User: The target is a type II toxin-antitoxin system HicB family antitoxin.

Target sequence: MKLTVDIHKGEKFFIARVPELGVTTQGKTRQEAKKNLKEAVQLHLESMVEYMIEKGNVKFSNNRVISLSK

Starting nanobody, numbered sequentially along the chain: QVQLQESGGGLVQAGGSLRLSCAVSGSISDIIPMDWYRQAPGKQRELVASLFGTGRTKYADSVKGRFTITRDNAKNTVYLQMNSLKPEDTAVYYCHALVEEIEDSETLFFYWGQGTQVTVSS

Folding the sequences together gives this model.
Amino acid sequence: MKLTVDIHKGEKFFIARVPELGVTTQGKTRQEAKKNLKEAVQLHLESMVEYMIEKGNVKFSNNRVISLSK
Amino acid sequence: QVQLQESGGGLVQAGGSLRLSCAVSGSISDIIPMDWYRQAPGKQRELVASLFGTGRTKYADSVKGRFTITRDNAKNTVYLQMNSLKPEDTAVYYCHALVEEIEDSETLFFYWGQGTQVTVSS
Repeated sequence: MKLTVDIHKGEKFFIARVPELGVTTQGKTRQEAKKNLKEAVQLHLESMVEYMIEKGNVKFSNNRVISLSK
Repeated sequence: QVQLQESGGGLVQAGGSLRLSCAVSGSISDIIPMDWYRQAPGKQRELVASLFGTGRTKYADSVKGRFTITRDNAKNTVYLQMNSLKPEDTAVYYCHALVEEIEDSETLFFYWGQGTQVTVSS
């Protein structure tokens, strides 16, 4: 499974996204924007893991970890 | 090419301990989280422990206090110390990681290891 890293320059800042997770960050340089993006991805995954642990067992779909609603 | 290889599984009596290792090889620039999962026969694969790049860890309730995930950054290896093992811990244990590769800065890939069997007898 893969996550897409999309980085482009906006008007004043570089914009970095992982669309599969709905994560967007920015930075004054491409490297800063990417560093901020990787940190945001880590926090997003940590929140998903906390949710999965709180809700019990999880099911894989398309090599992704997804939470079970029950 | 990136590969995850688990080792350290085996047969152990209840109350015993094992230490699993997961070595990551290949042209990698970063490993964002590393996790351990397990799958018992006839059951869904479940999360056991996660280690994030921040150093934070998370554990399934069923293993909390008994299992410890750690990382050796110099070796690109993550460990799962399993203490006070129970028959219900019997499963194939899988390493899982999100990896940034040196040659592909526009993609992050999830990788699975092949698994290592842990069997806990009563």

Expert: All structures and outcomes here are computed, and no experiment supports any statement about binding.

User: What happens with I32L, in the binder's CDR1?

Expert: The calculation favors it, and this candidate becomes the template, the design that further swaps are made on. Ile32 lies against Lys38 and Gln42 on a target helix, and Leu32 touches the same residues, so the contacts alone don't explain the gain. Leucine branches farther from the backbone, which may fit their side-chain stems better.

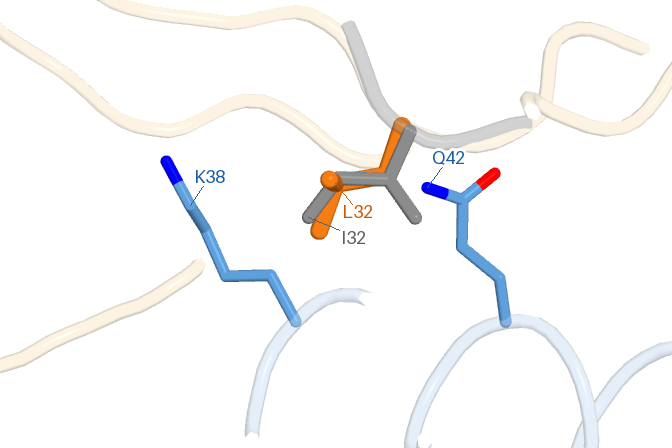
I32L beside target Lys38 and Gln42, with the old side chain gray, the new one orange and target residues blue. In every panel, a dashed line is a polar contact in that particular model; some don't hold up in repeat predictions, and the text doesn't count them.

User: And L32Y, at the same position?

Expert: That is a large predicted loss, so Leu32 stays. Leucine rests on target Lys38 and Gln42, whereas the tyrosine candidate cannot be placed reliably on the target. A long, rigid ring is probably too much for the space beside this helix.

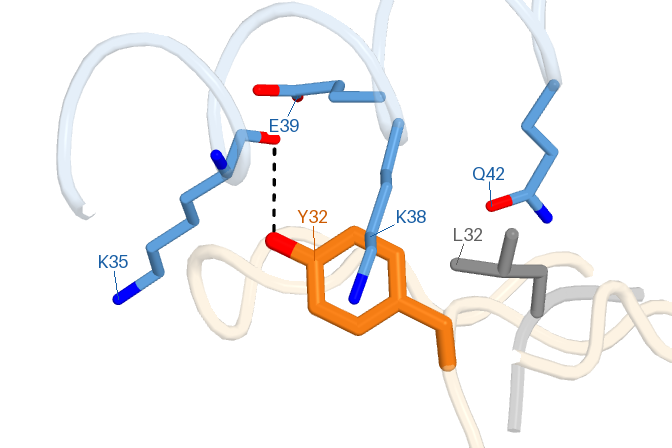
L32Y with target Lys35, Lys38, Glu39 and Gln42.

User: How does F109T fare in CDR3?

Expert: It ranks higher and joins Leu32 in the template. This stretch of CDR3 pairs with the target's first strand, and both Phe109 and Thr109 lie against target Lys2. Binder Thr107 loses its own contact with that lysine. No new contact accounts for the gain, but threonine generally suits strands, and a small polar group may be a better neighbor for lysine.

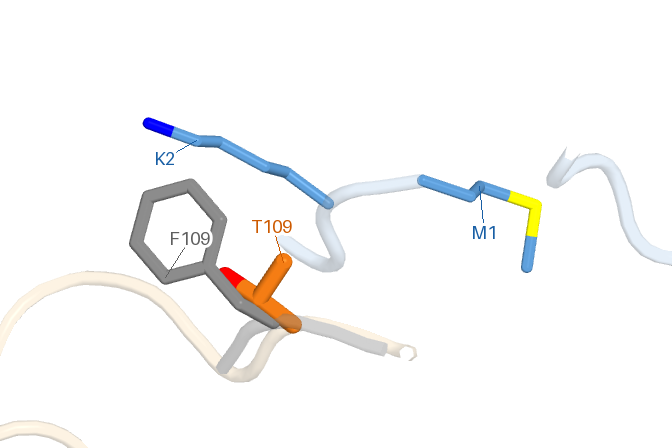
F109T next to target Met1 and Lys2.

User: What about L98F, earlier in that loop?

Expert: It is strongly disfavored, and the template keeps Leu98. The leucine makes a hydrophobic contact with target Leu3, while phenylalanine leaves the model with no dependable binding arrangement. Both are nonpolar, so size or shape is the likely problem.

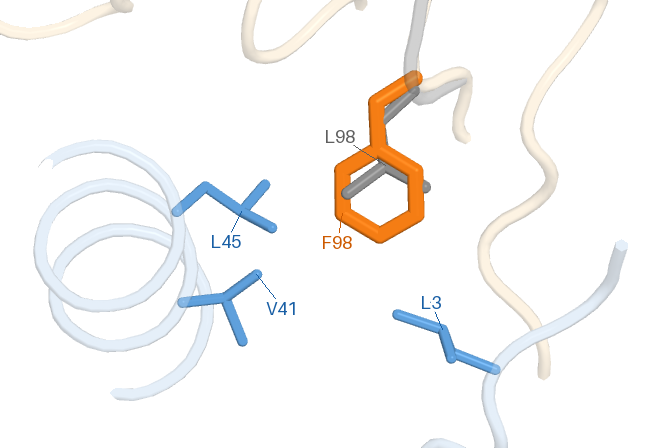
L98F with target Leu3, Val41 and Leu45.

User: What does G53D+T54M do in CDR2?

Expert: The candidate ranks far lower and is dropped. In the template, the Gly53 backbone hydrogen-bonds to target Gln42, and Thr54 hydrogen-bonds to target Glu46. After the swaps, the docking is too uncertain to read contacts from. Aspartate could crowd the turn or be repelled by Glu46, and methionine lacks threonine's hydroxyl, but their effects can't be separated.

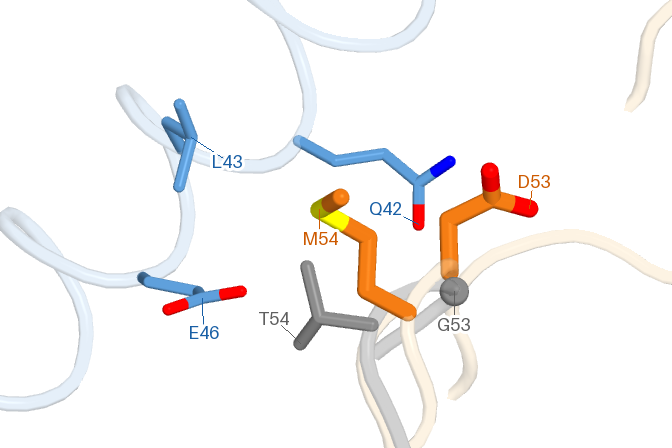
G53D+T54M laid onto the template's pose, with target Gln42, Leu43 and Glu46.

User: What if the template takes L32I?

Expert: The modelled interaction gets weaker, so leucine is retained. Isoleucine still touches target Lys38 and Gln42, but binder Pro33 loses its contact with Gln42, and binder Arg56 no longer lies as closely against target Glu46. This agrees with the first candidate and suggests that the branching at position 32 affects how nearby residues settle on the helix.

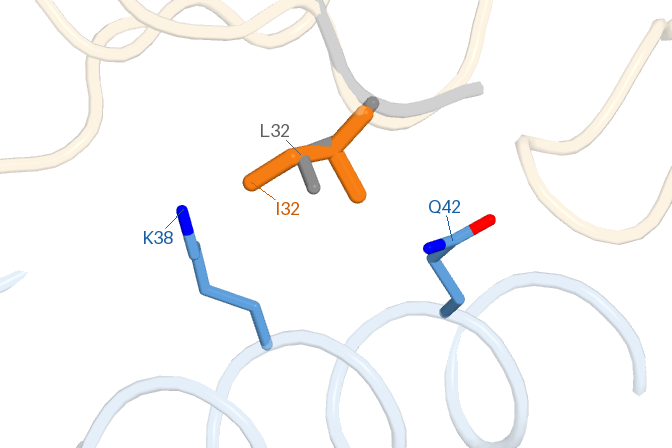
L32I beside target Lys38 and Gln42.

User: How about D30T+F52L, in CDR1 and CDR2?

Expert: The pair is predicted to be strongly deleterious and is not kept. The salt bridge from Asp30 to target Lys38 becomes a hydrogen bond from Thr30. Phe52 covers target Leu45, Glu46 and Val49, whereas Leu52 reaches only Glu46. Binder Lys58 gains contact with target Glu50, and Pro33 loses target Gln42. Both the missing charge pair and the reduced hydrophobic cover could contribute.

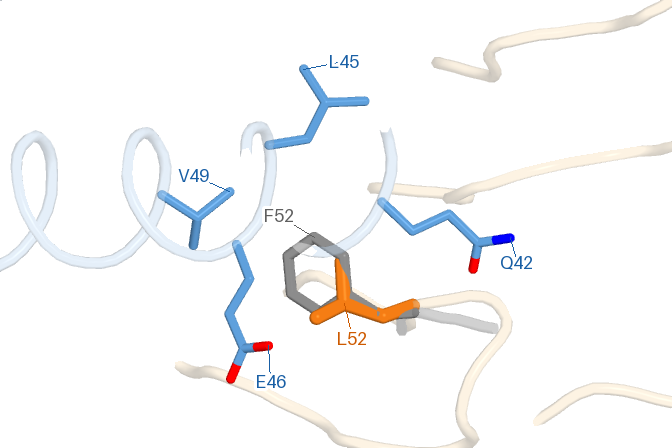
F52L with target Gln42, Leu45, Glu46 and Val49.

User: And Y59H+E100D?

Expert: That comes out neutral in the prediction, leaving the template as it is. In CDR2, tyrosine and histidine at 59 both only graze target Ile53. In CDR3, Asp100 preserves the salt bridges that Glu100 makes with target Lys34 and Lys38, and also nestles against Lys38. These flexible lysines seem able to meet an acid of either length.

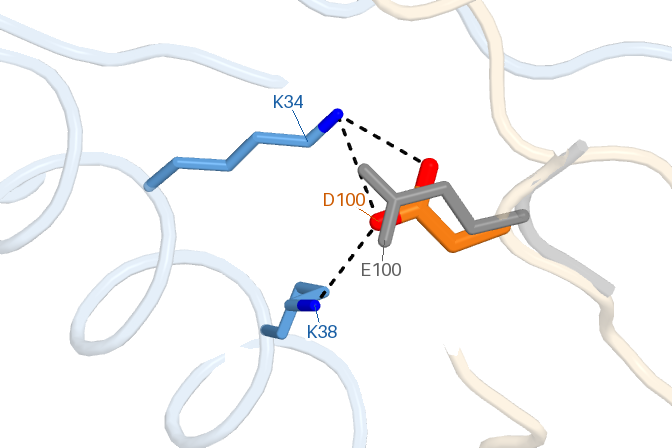
E100D with target Lys34 and Lys38.

User: What comes of S105F+T107E in CDR3?

Expert: It is a predicted loss, and neither swap is carried forward. Ser105 has a backbone hydrogen bond to target Lys34, but Phe105 merely brushes Lys34 and Val5. Thr107 only skims target Leu3 and Val5, while Glu107 lies along Lys2 and forms a salt bridge with it. Binder Pro33 also loses target Gln42. The new charge pair apparently fails to offset what is lost, though neither swap is seen alone.

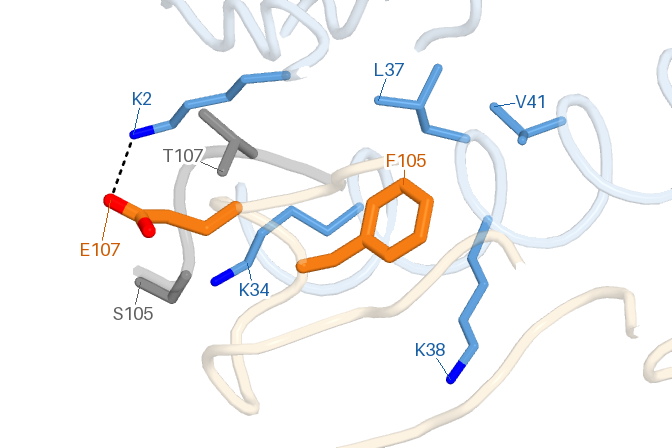
S105F+T107E, with the old binder laid onto the new pose, near target Lys2, Lys34, Leu37, Lys38 and Val41.

User: What is the prediction for E106I+L108A?

Expert: The modelled interaction gets much weaker, and the template stands. Binder residues 106 and 108 form backbone-to-backbone hydrogen bonds with target Val5 and Leu3, respectively, and the Leu108 side chain rests on Val5. The candidate has no trustworthy bound structure. Alanine removes much of a hydrophobic side chain that may hold the strands together, although Ile106 could also be responsible.

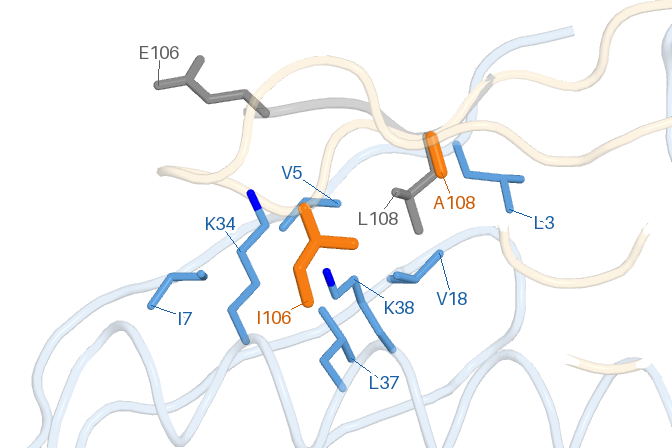
E106I+L108A laid onto the template's pose, with target Leu3, Val5, Ile7, Val18, Lys34, Leu37 and Lys38.

User: And G53V+L108G?

Expert: The calculation heavily disfavors it, so it is set aside. The model cannot settle on a placement, leaving no assurance that Gly53's hydrogen bond to target Gln42 or Leu108's contacts with target Leu3 and Val5 have replacements. Valine adds bulk where there was no side chain, and glycine removes a hydrophobic group and loosens the strand. Either could be enough.

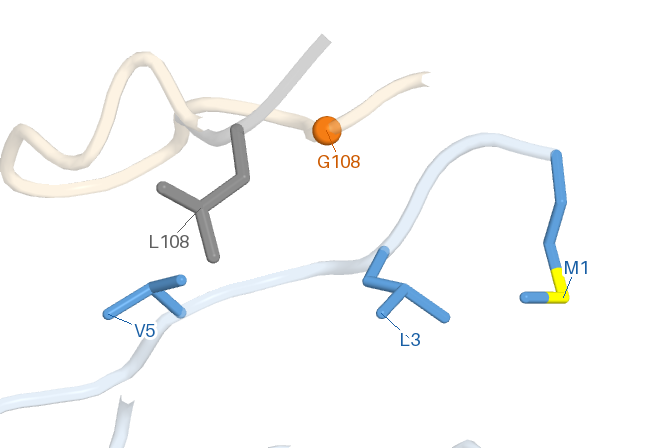
L108G with target Met1, Leu3 and Val5.

User: What does T54R+E106N give?

Expert: A predicted gain, and both swaps enter the template. Position 54 trades threonine's hydrogen bond to target Glu46 for an arginine salt bridge to target Glu39, while binder Lys58 picks up a salt bridge to Glu46. Asn106 keeps the backbone pairing with target Val5, so that pairing doesn't require glutamate. A long, positive side chain plausibly suits this acidic part of the helix, but the credit belongs to the pair.

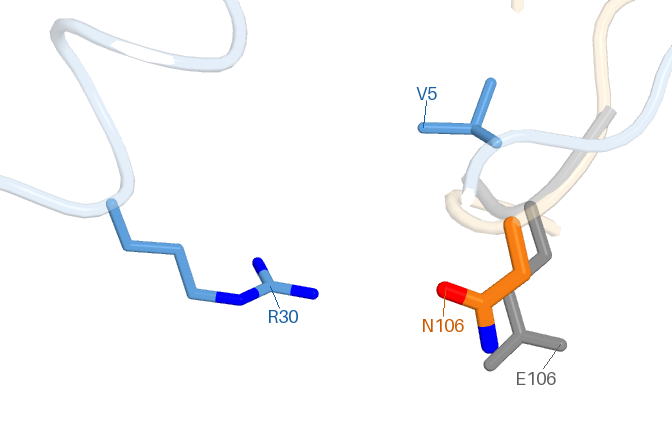
E106N with target Val5 and Arg30.

User: How does T107A do by itself?

Expert: It ranks about level with the template, which keeps Thr107. The threonine has only glancing contact with target Leu3 and Val5. Ala107 touches target Lys2, while binder Thr109 loses its contact there. One light contact seems to stand in for another.

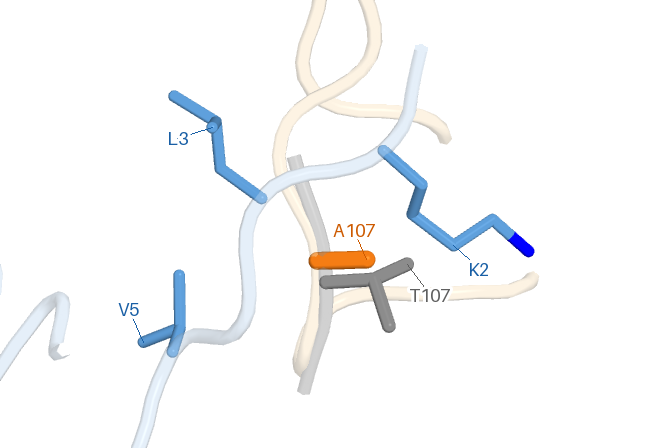
T107A with target Lys2, Leu3 and Val5.

User: And I28V, in CDR1?

Expert: It is predicted to be neutral and is not adopted. Neither isoleucine nor valine has a persistent contact with the target here, so trimming a methyl group probably leaves the interface undisturbed.

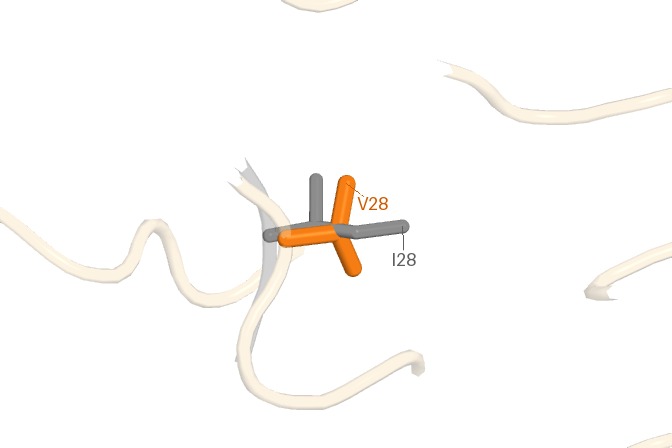
I28V, with no target residue near enough to be drawn.

User: What about F52H+H96Q, in CDR2 and CDR3?

Expert: This candidate ranks much lower and is discarded. His52 still meets target Leu45 and Glu46 but loses the Val49 contact that phenylalanine makes. His96 has no lasting target contact, and Gln96 only brushes target Val65 and Ile66. As with Leu52, a smaller side chain gives up Val49, which suggests that the full phenyl ring matters, although both candidates carry a second swap.

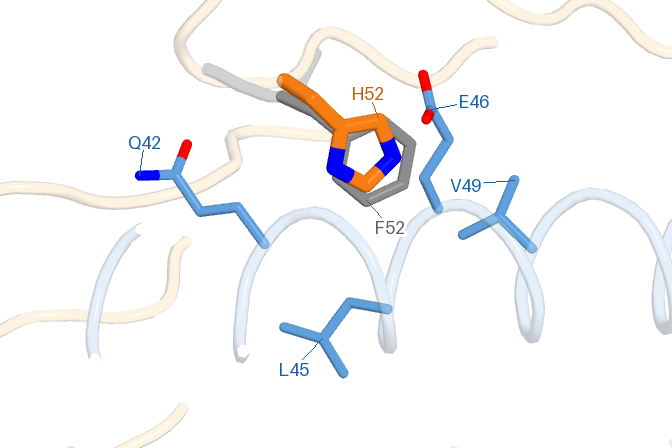
F52H with target Gln42, Leu45, Glu46 and Val49.

User: How does P33L+K58F turn out?

Expert: It is predicted to be beneficial and becomes the template. In CDR2, Lys58 lies across target Glu46, Val49 and Glu50, with salt bridges to both glutamates. Phe58 gives up those bridges but covers the same residues and extends to Ile53. In CDR1, Pro33 contacts target Gln42 and Leu45, whereas Leu33 only skims Leu45.

Elsewhere, binder Asp30 moves against target Lys38, Phe52 reaches Gln42, and the Arg54 backbone hydrogen-bonds to Gln42. Arg54 loses its bridge to target Glu39, and binder Phe110 loses Leu45. Better hydrophobic cover from Phe58 is a plausible cause of the gain, but Leu33 may help reseat the loops.

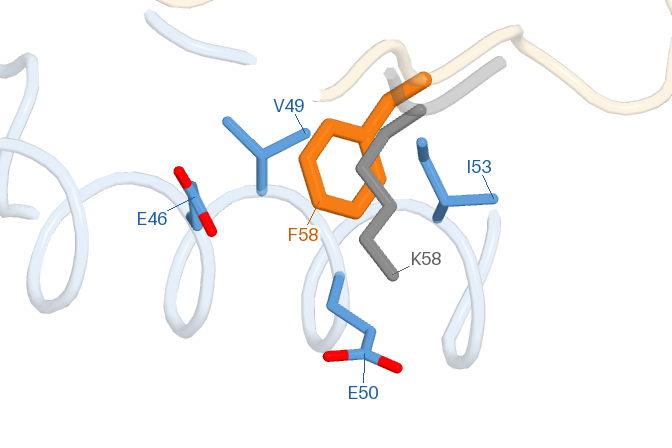
K58F with target Glu46, Val49, Glu50 and Ile53.

User: And S105P+T107A, in CDR3?

Expert: The calculation shows no clear change, so the template is unaltered. Pro105 retains the backbone hydrogen bond that Ser105 makes to target Lys34, which indicates that the serine hydroxyl isn't needed for it. Ala107 again rests on target Lys2, where Thr107 only grazes Lys2, Leu3 and Val5.

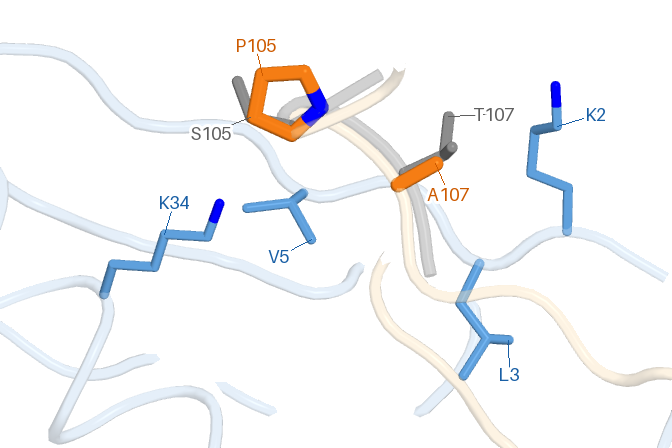
S105P+T107A with target Lys2, Leu3, Val5 and Lys34.

User: Which design is best overall?

Expert: The template carrying I32L+P33L+T54R+K58F+E106N+F109T. It ranks far higher than the starting nanobody, and its interface is predicted with confidence.

Final sequence: QVQLQESGGGLVQAGGSLRLSCAVSGSISDILLMDWYRQAPGKQRELVASLFGRGRTFYADSVKGRFTITRDNAKNTVYLQMNSLKPEDTAVYYCHALVEEIEDSNTLTFYWGQGTQVTVSS

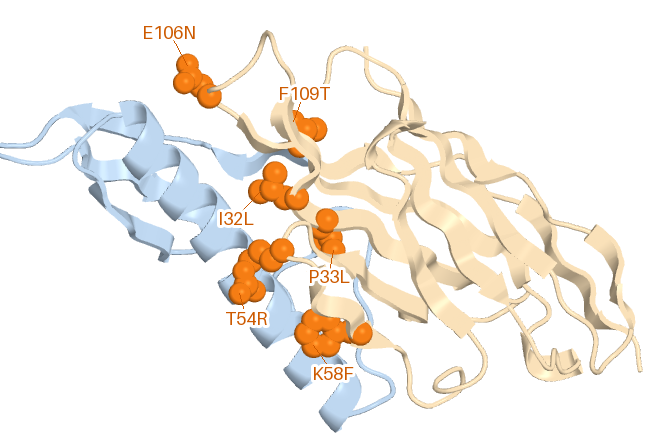
The whole final complex, with the target pale blue, the binder pale orange and the side chains that differ from the start as orange spheres.

User: What does this target want from a binder?

Expert: The predictions favor a CDR3 that pairs with the target's first strand, through the backbones of binder residues 106, 108 and 110 opposite target Val5, Leu3 and Met1. Hydrophobic side chains support that pairing: binder Leu108 on target Val5 and Val41, Phe110 on Met1, Leu3 and Val65, and Leu98 on Leu3. Beside target Lys2, threonine is favored over phenylalanine at binder position 109.

Along the helix, the favored design matches the target's charges. Binder Asp30 pairs with target Lys38, and an acid of either length at 100 pairs with Lys34 and Lys38. Farther along, binder Arg54 and Arg56 pair with target Glu46, and Arg56 also with Glu50. Leucine is preferred at binder position 32, against target Lys38 and Gln42, and the backbones of Gly53 and Arg54 hydrogen-bond to Gln42. Binder Phe52 covers target Leu45, and Phe58 covers Val49 and Ile53, while framework Leu47 and Tyr37 touch target Val49 and Phe60, respectively.

The calculations argue against tyrosine at binder position 32 and phenylalanine at 98. They also disfavor candidates that shrink Phe52 or Leu108, replace Gly53, remove Asp30's charge or put a bulky ring at 105, though that evidence comes from paired swaps. The modest changes tried at 28, 59 and 107 make little predicted difference. An added salt bridge does not guarantee a predicted gain, and the calculation can favor giving some up when hydrophobic cover grows.